The surface this binder covered belonged to a bacterial nucleotidyltransferase domain-containing protein. It took in an arginine-rich helix, an exposed phenylalanine on a strand, and a short loop running between two helical stretches.

Target sequence: MVARIVKHFNPEKVILFGSRARGDAGPDSDVDLLVVMRHEGNSREVRLAIRKLLADIPIAKDVFVTTPEEFAWRQRVVGTLEHPAAEEGKVLYARPGEGDPSGQRMGH

Starting binder, 92 residues: SNYFTIIIRKSMSEKEKRRLLRLLARAARKFGVNITAEELYEILKPYIEGEDDPDYVQLDAIPLENINGRPVALAIEKRGNRITTTVGYILQ

Here is the predicted structure of the unmutated complex.
């Protein structure tokens, strides 16, 4: 699932959130994914494209899209999806740190 | 106490919708934002009057001006005919 998203959309991050990230998922729980990526145009169209890419996978899933800029500030706003994704989400993929120098300086 | 949430359904009477928006406006004033129920209605009007799509969740977050306090935002989630709206501080 994640490998396909990365190959076709080149996101900055893919984050699992919701009940599966908390560890309290029931048998009917959806897989909630937040895809952090730059895109042109309407995010609804990008969400649809990702859903089509994953349509043959027999897992109940919700896929949401945010930009890196929206993710940065919306994660601090209660009532957004970005907030629980940042607070309790599991990062399933992160782009290697090339081209993001400000967040990487603590690691040198 | 860092946020306040209301839920508006399209099926509610206009009287009940406006009552809920007055509560949200009162909560916003407690966070230091001087916004009226009428201004909140205009922000929410595209979601209240827009078509319901049970297969598509609409999401938005709007920063609100706060002259003398912590930054505040309005978060909006429309799922089908349900509009969940949260006013609260932008966390640090």
């Amino acid at each position: 699932m994640v490998a396909r998203i990365v190959k076709h959309f080149n996101p900055e991050k893919v984050i699992l959130f919701g009940s599966r990230a908390r560890g309290d998922a029931g048998p009917d729980s959806d897989v909630d994914l937040l895809v952090v990526m730059r895109h042109e145009g309407n995010s609804r169209e990008v969400r649809l494209a990702i859903r089509k890419l994953l349509a043959d996978i027999p897992i109940a899933k919700d896929v949401f899209v945010t930009t890196p800029e929206e993710f940065a500030w919306r994660q601090r706003v209660v009532g957004t999806l970005e907030h629980p994704a940042a607070e309790e989400g599991k990062v399933l993929y992160a782009r290697p740190g090339e081209g993001d120098p400000s967040g990487q300086r603590m690691g040198h | 106490s860092n946020y306040f949430t209301i839920i508006i359904r399209k099926s509610m009477s206009e009287k009940e919708k406006r009552r809920l928006l007055r509560l949200l406006a009162r909560a916003a004033r407690k966070f230091g934002v001087n916004i009226t129920a009428e201004e909140l209605y205009e922000i929410l009007k595209p979601y209240i009057e827009g078509e319901d799509d049970p297969d598509y969740v609409q999401l938005d977050a709007i920063p609100l001006e706060n002259i003398n306090g912590r930054p505040v935002a309005l978060a909006i989630e429309k799922r089908g005919n349900r509009i969940t709206t949260t006013v609260g501080y932008i966390l640090q």

Every structure and binding outcome here came from computation, and none was measured.

At the start, a binder loop spanning residues 53 to 57 lay along the target's Arg44, Arg47 and Arg51 and reached its Phe64. The binder's strands and tail covered the target from Trp73 to Leu81, including the loop of Val77, Val78, Gly79 and Thr80. Each variant was made from the working design, meaning the best one so far, and compared with it.

Introducing Glu77Thr into the binder's third strand increased its predicted affinity for the target. The glutamate had made no steady contact, and the threonine only grazed the target's Gly79, so the contacts explained little. Threonine suits strands, and a shorter, uncharged side chain may have sat more easily beside this loop. Thr77 entered the working design.

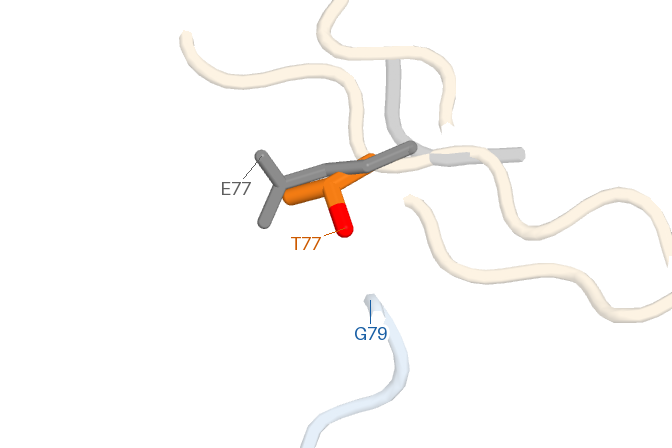
Glu77Thr near the target's Gly79, with the old side chain in gray, the new one in orange and target residues in blue. The close-ups each come from a single predicted structure, whose polar contacts are dashed; the text goes by what most predictions agree on, which may be fewer bonds.

The Ala75Gln change, on the same strand, seemed to hurt predicted binding badly. Ala75 had rested against the target's Gly79, and with glutamine the binder could no longer be placed with confidence. Glycine has no side chain and lets a partner come right up to the backbone, so there was probably little room beyond alanine's methyl group. The alanine stayed.

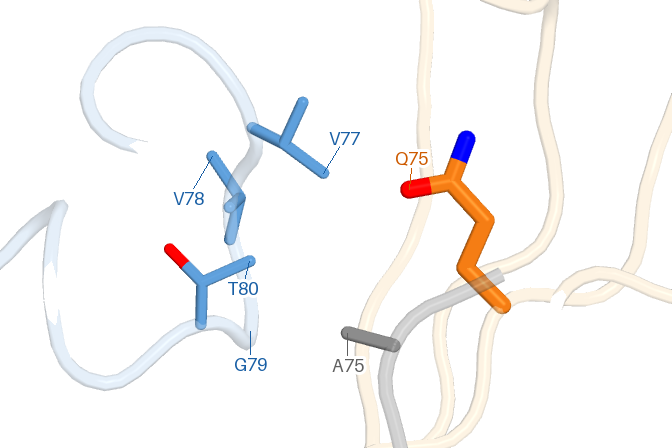
Ala75Gln with the target's loop from Val77 to Thr80.

With Leu59Met and Ala75Leu applied together, modelled binding was greatly reduced. Leu59, on the second strand, had lain against the target's Phe64 and Leu81, and Ala75 against its Gly79, but this variant gave no reliable complex. Crowding at position 75 was a reasonable suspicion, although the two mutations could not be separated here. Both were dropped.

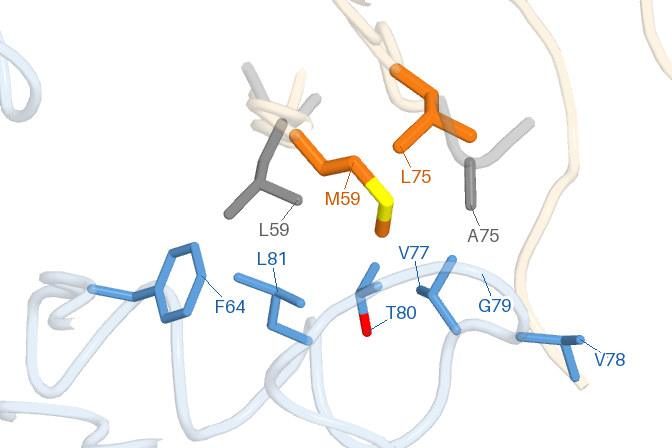
Leu59Met and Ala75Leu with the target's Phe64, Gly79 and Leu81.

The Leu59Asn variant was set against the working design, and its predicted binding was judged better. Asparagine gave up leucine's contact with the target's Phe64 but still touched Leu81. Its amide hydrogen-bonded to the Leu81 backbone and to Glu82, while its own backbone bonded to the target's Arg74. Elsewhere, the backbone of the binder's Asp55 picked up a bond to Arg47, and the binder's Asp60 lost its salt bridge with Arg74. A site that had looked hydrophobic apparently offered polar partners that leucine could not use. Asn59 was carried forward.

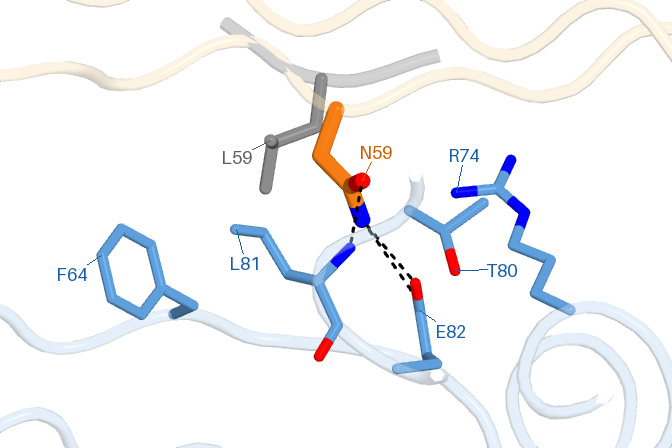
Leu59Asn among the target's Phe64, Arg74, Leu81 and Glu82.

When the binder took on Ala61Gln and Leu91Asp, its expected engagement with the target was severely impaired, and no dependable arrangement emerged. Ala61, on the second strand, had nestled against the target's Trp73 and Arg74. Leu91, in the tail, had covered the target's Arg76 and Val78 and shared a backbone hydrogen bond with Arg76. Both mutations put polar groups where nonpolar ones had been packed, and either could have done the damage. Neither was kept.

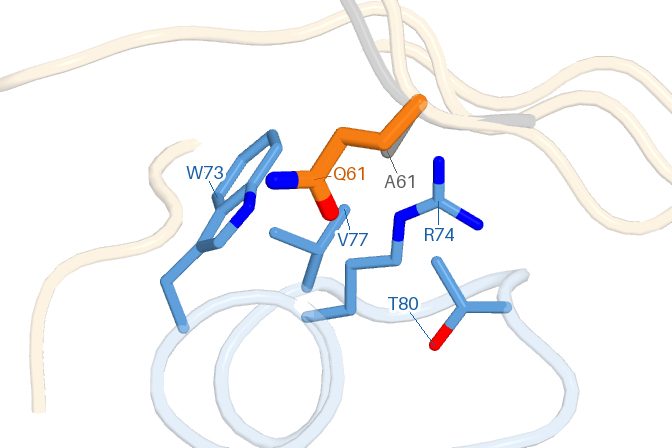
Ala61Gln near the target's Trp73, Arg74 and Val77, with the variant laid onto the earlier design's pose.

Introducing Ala61Val decreased the binder's computed affinity. Valine kept the contact with the target's Trp73 and exchanged Arg74 for Val77. Three other binder residues, however, lost their partners on the target: Pro63 left Trp73, Ala73 left Val77, and Thr86 left Val78. The branched side chain may have propped the sheet slightly away from the surface. The working design retained Ala61.

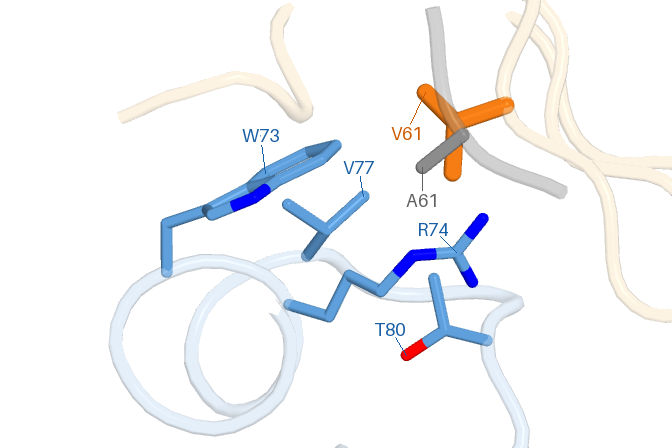
Ala61Val beside the target's Trp73, Arg74 and Val77.

Pairing Ala61Val with Ala73Leu seemed to help predicted binding. Val61 again met the target's Trp73 and Val77, and Leu73, on the third strand, now held the Val77 contact that alanine had lost in the previous variant. The binder's Arg79 also came to rest on the target's Phe64, though its Pro63 still lost Trp73. Since valine alone had been worse, the leucine made the difference in this setting, perhaps by reaching across a gap that valine had opened. Leucine was not tried alone, and the two joined the working design as a pair.

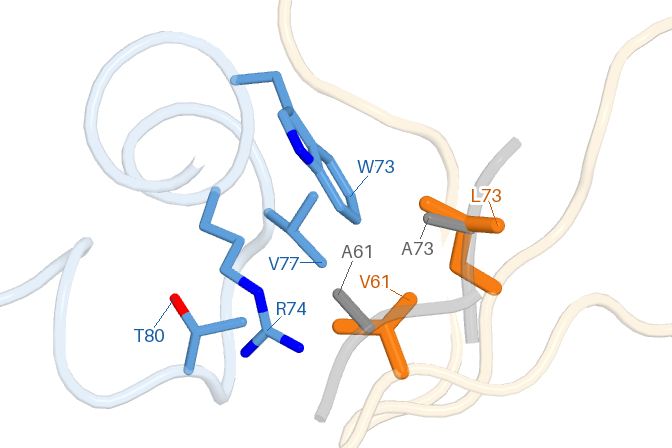
Ala61Val and Ala73Leu with the target's Trp73, Arg74 and Val77.

With Asn59Gln applied, modelled binding was reduced. The longer amide still hydrogen-bonded to the target's Glu82 and the Leu81 backbone, and it added packing on Thr80. The binder's Tyr56 and Val57 even gained contacts, with the target's Arg47 and Leu81 respectively. What disappeared was the bond from the backbone of residue 59 to the target's Arg74, which suggested that fitting one more methylene had shifted the strand. Asn59 remained.

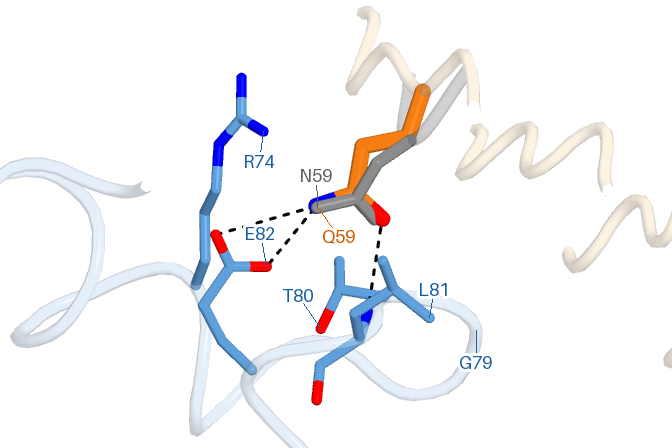
Asn59Gln with the target's Arg74, Thr80, Leu81 and Glu82.

A variant with Pro54Leu and Asp55Asn, both in the loop facing the arginine-rich helix, was judged about equivalent in predicted binding. The backbone at position 54 kept its hydrogen bond to the target's Arg47 but lost the one to Arg51. Asn55 still leaned on the target's Leu48 but, being neutral, could not keep aspartate's salt bridge with Arg51. Those links to Arg51 apparently counted for little, and the working design stood.

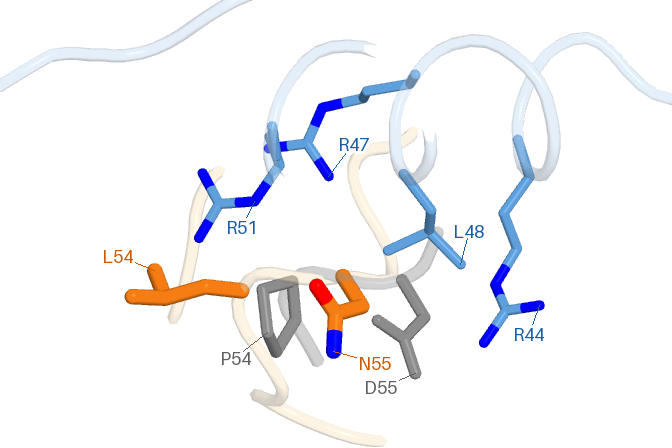
Pro54Leu and Asp55Asn along the target's Arg47, Leu48 and Arg51.

When the binder took on Asp55Asn with Tyr56Gln, its expected engagement was roughly preserved. This time Asn55 left the target's Leu48, made an ordinary hydrogen bond to Arg51 in place of the salt bridge, and bonded to Arg47 through its backbone. Tyrosine had lain against the target's Arg44, whereas glutamine only brushed Arg44 and Arg47. Neither the charge nor the ring looked essential, and the pair was set aside.

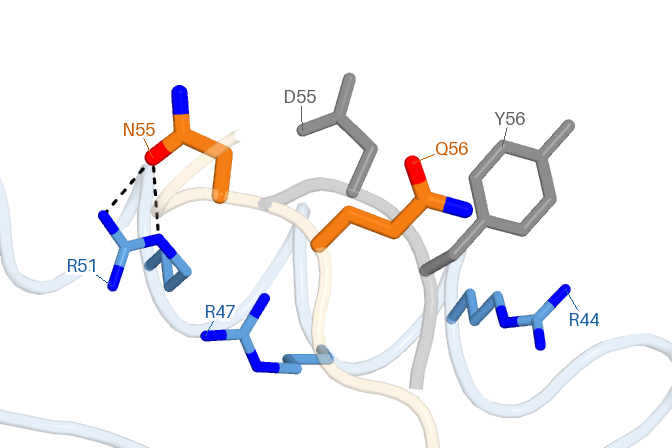
Asp55Asn and Tyr56Gln near the target's Arg44, Arg47 and Arg51, with the old binder laid onto the new pose.

Introducing Lys30Glu into the binder's first helix left its computed affinity essentially unchanged. Neither side chain had a lasting contact with the target. Added negative charge might complement an arginine-rich surface, but this position was probably too remote for that. Lys30 stayed.

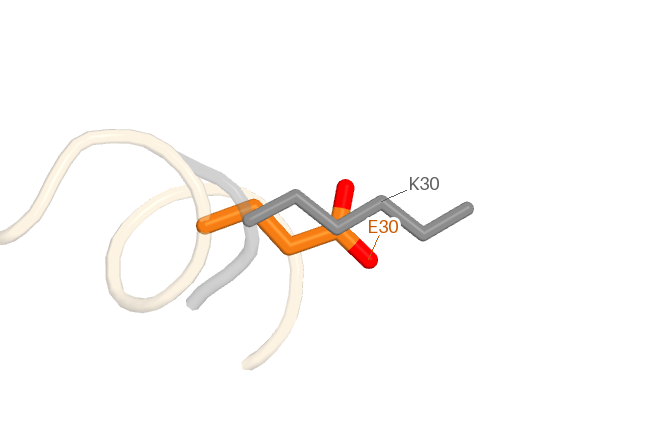
Lys30Glu, with no target residue close enough to be drawn.

The Asn59Val change seemed to hurt predicted binding a great deal. Valine preserved the backbone bond to the target's Arg74 and packed against Arg74, Thr80 and Leu81, but its side chain could not hydrogen-bond to Glu82 or the Leu81 backbone. Taken with leucine and glutamine, this suggested that the site favored both a polar group and the right reach. Only asparagine had made the backbone and side-chain bonds together, and it was retained.

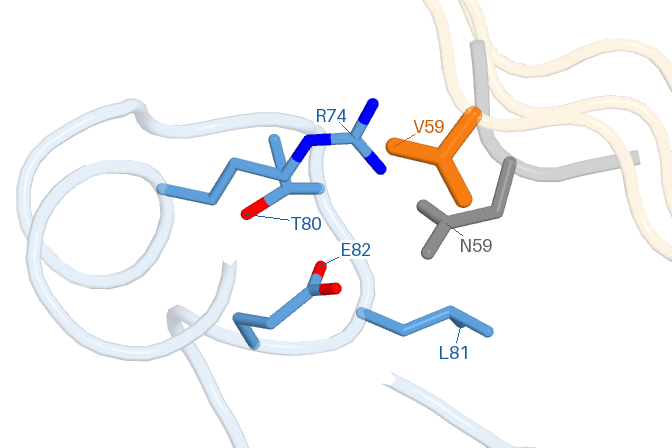
Asn59Val against the target's Arg74, Thr80, Leu81 and Glu82.

With Ala75Gln and Gln92Glu applied, modelled binding was sharply reduced, and the binder's placement became uncertain. Gln92, at the end of the tail, had only skimmed the target's Arg76, while Ala75 had sat on its Gly79. Ala75Gln had already caused such a loss by itself, so it was the likely culprit, and an acid near Arg76 brought no rescue. Both were discarded.

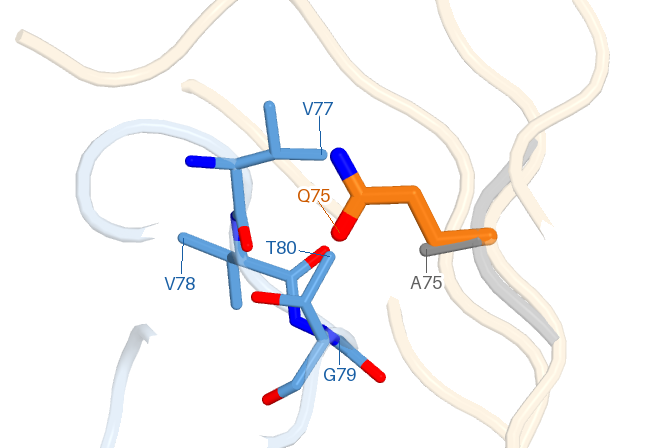
Ala75Gln near the target's loop from Val77 to Thr80, with the variant laid onto the earlier design's pose.

The variant combining Phe31Leu and Gln58Pro was judged better than the working design in predicted binding. Neither position, one in the first helix and the other in the loop just before Asn59, touched the target steadily before or after. The one gain was a salt bridge from the binder's Asp53 to the target's Arg44, which the starting design had also shown. Proline might have stiffened the loop, or leucine might have adjusted the binder's own packing, but the contacts did not settle the matter. Both went forward.

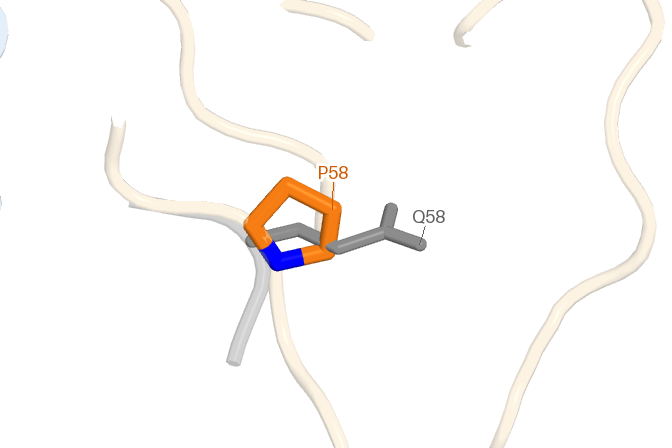
Gln58Pro, with no target residue near enough to be drawn.

When the binder took on Ala75Leu alone, its expected engagement was heavily impaired. Alanine's close fit on the target's Gly79 gave way to a complex that could not be modelled with confidence. Polar glutamine and nonpolar leucine had now each had this effect alone, which pointed to size as the problem. It also meant that the earlier loss with Leu59Met said little about methionine. Ala75 was kept.

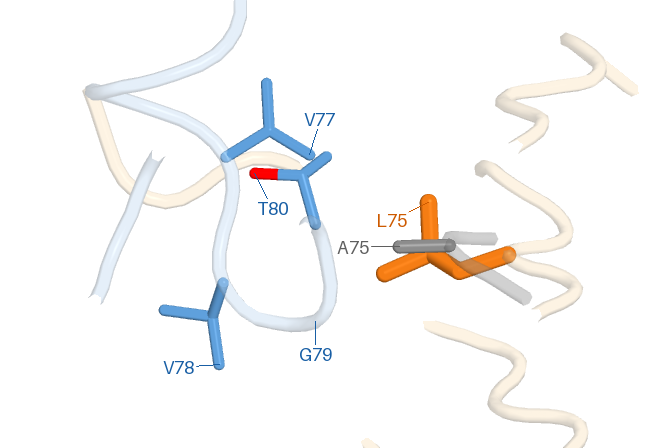
Ala75Leu with the target's Val77, Val78, Gly79 and Thr80.

Introducing Asp53Asn left the computed affinity about where it was. The loop's salt bridge to the target's Arg44 vanished with nothing to replace it, and the binder's Asp55 slipped off the target's Leu48. Exposed salt bridges often add little because water competes for both charges. This also made the bridge a doubtful explanation for the gain with Phe31Leu and Gln58Pro. The working design was unchanged.

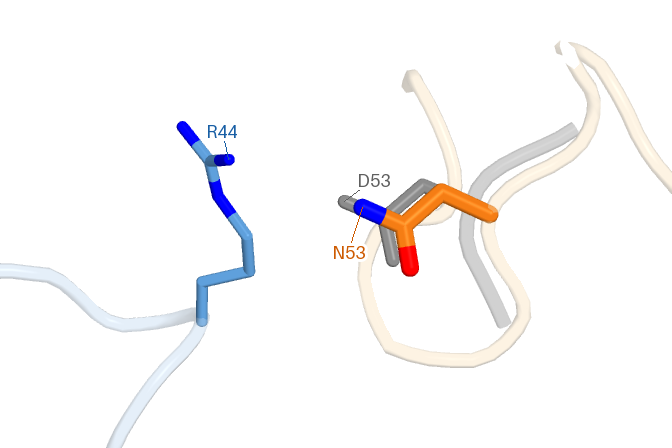
Asp53Asn beside the target's Arg44.

The Asp55Trp and Val57Met changes together seemed to do next to nothing for predicted binding. Tryptophan traded the salt bridge with the target's Arg51 for packing against it, stayed on Leu48, and bonded to Arg47 through its backbone, while the binder's Pro54 lost its own bond to Arg47. Methionine kept valine's contact with the target's Phe64 and extended to Asp62. The loop evidently had room for bulk but drew no net benefit from it, and neither mutation was adopted.

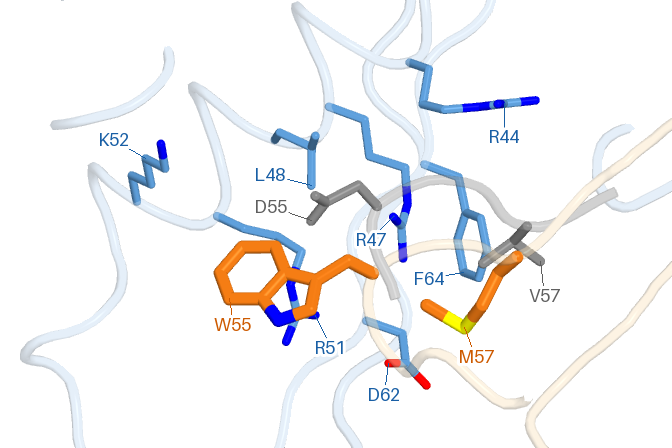
Asp55Trp and Val57Met with the target's Arg47, Leu48, Arg51, Asp62 and Phe64.

With Asp55Glu and Thr86Val applied, modelled binding was maintained. Glutamate kept aspartate's hold on the target's Leu48 and Arg51 and added a backbone bond to Arg47. On the fourth strand, valine, which is close to threonine in shape, stayed on the target's Val78 and also touched Gly79. These conservative exchanges added contacts without a clear advantage, so they were left out.

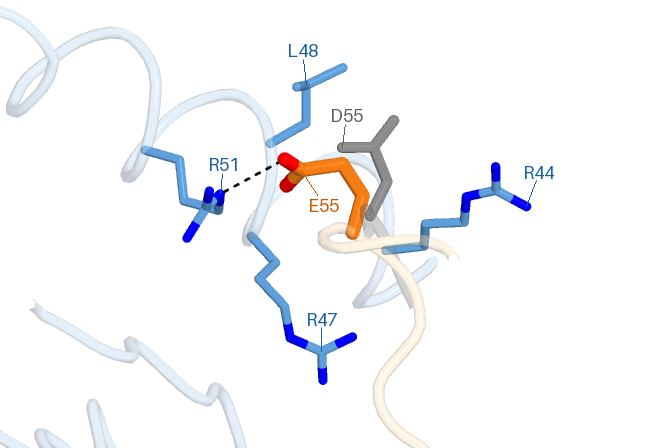
Asp55Glu near the target's Arg47, Leu48 and Arg51.

The variant with Pro54Asp and Ile90Gln was judged equivalent in predicted binding. Asp54 made the same backbone bonds to the target's Arg47 and Arg51 as proline had, though its neighbor Asp55 lost touch with the target's Leu48. In the tail, Gln90 covered the target's Arg76 and Val77 as isoleucine had, and added a hydrogen bond to the Trp73 backbone. That bond may simply have repaid the cost of taking a polar group out of water. Neither mutation was carried forward.

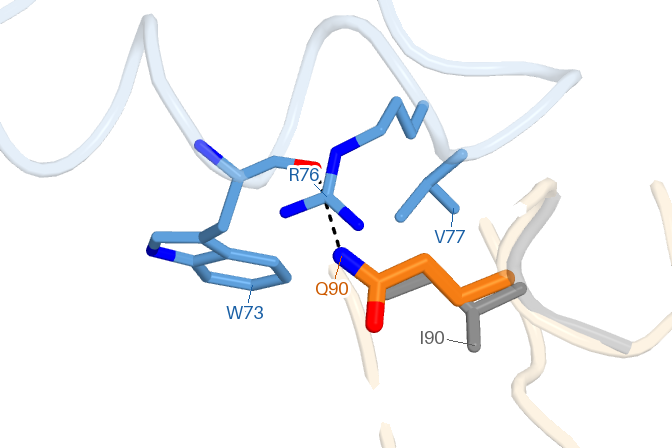
Ile90Gln with the target's Trp73, Arg76 and Val77.

The best design overall was therefore the one that carried Phe31Leu, Gln58Pro, Leu59Asn, Ala61Val, Ala73Leu and Glu77Thr. Its interface was modelled with confidence, and its predicted binding was far better than at the start.

Final binder: SNYFTIIIRKSMSEKEKRRLLRLLARAARKLGVNITAEELYEILKPYIEGEDDPDYVPNDVIPLENINGRPVLLAITKRGNRITTTVGYILQ

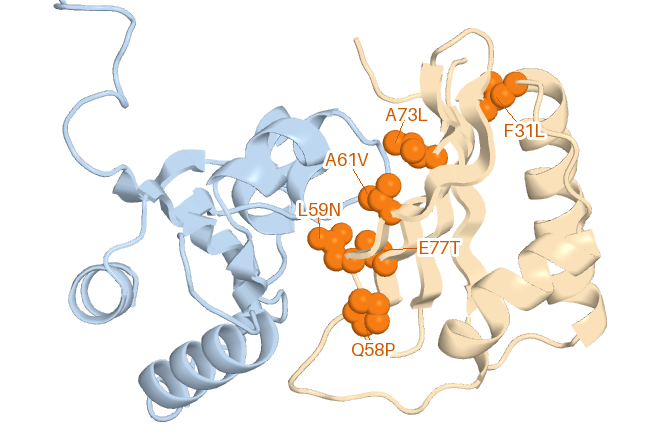
The whole final complex, with the target in pale blue, the binder in pale orange and the side chains that differ from the start as orange spheres.

What the predictions favored above all was a close fit around the target's stretch from Trp73 to Glu82. They called for a side chain as small as alanine at binder position 75, over the target's Gly79. At position 59 they preferred asparagine, whose short amide reached the target's Glu82 and Leu81 backbone while its main chain bonded to Arg74. Over the target's Trp73 and Val77, they favored the hydrophobic pair of Val61 and Leu73. Threonine beat glutamate at binder position 77 and ended up against the target's Thr80 and Leu81.

Around that core, the binder's Tyr3, Thr86, Ile90 and Leu91 covered the target from Arg76 to Val78, and the binder's Arg79 lay on the target's Phe64 and formed salt bridges with Asp32 and Asp62, though none of these was tested alone. Leu31 and Pro58 were favored as a pair without touching the target. The loop from 53 to 57 accepted charged, neutral and bulky side chains with little predicted change. The things to avoid were bulk at position 75, a nonpolar or longer side chain at 59, Val61 without Leu73, and the combination of Gln61 with Asp91.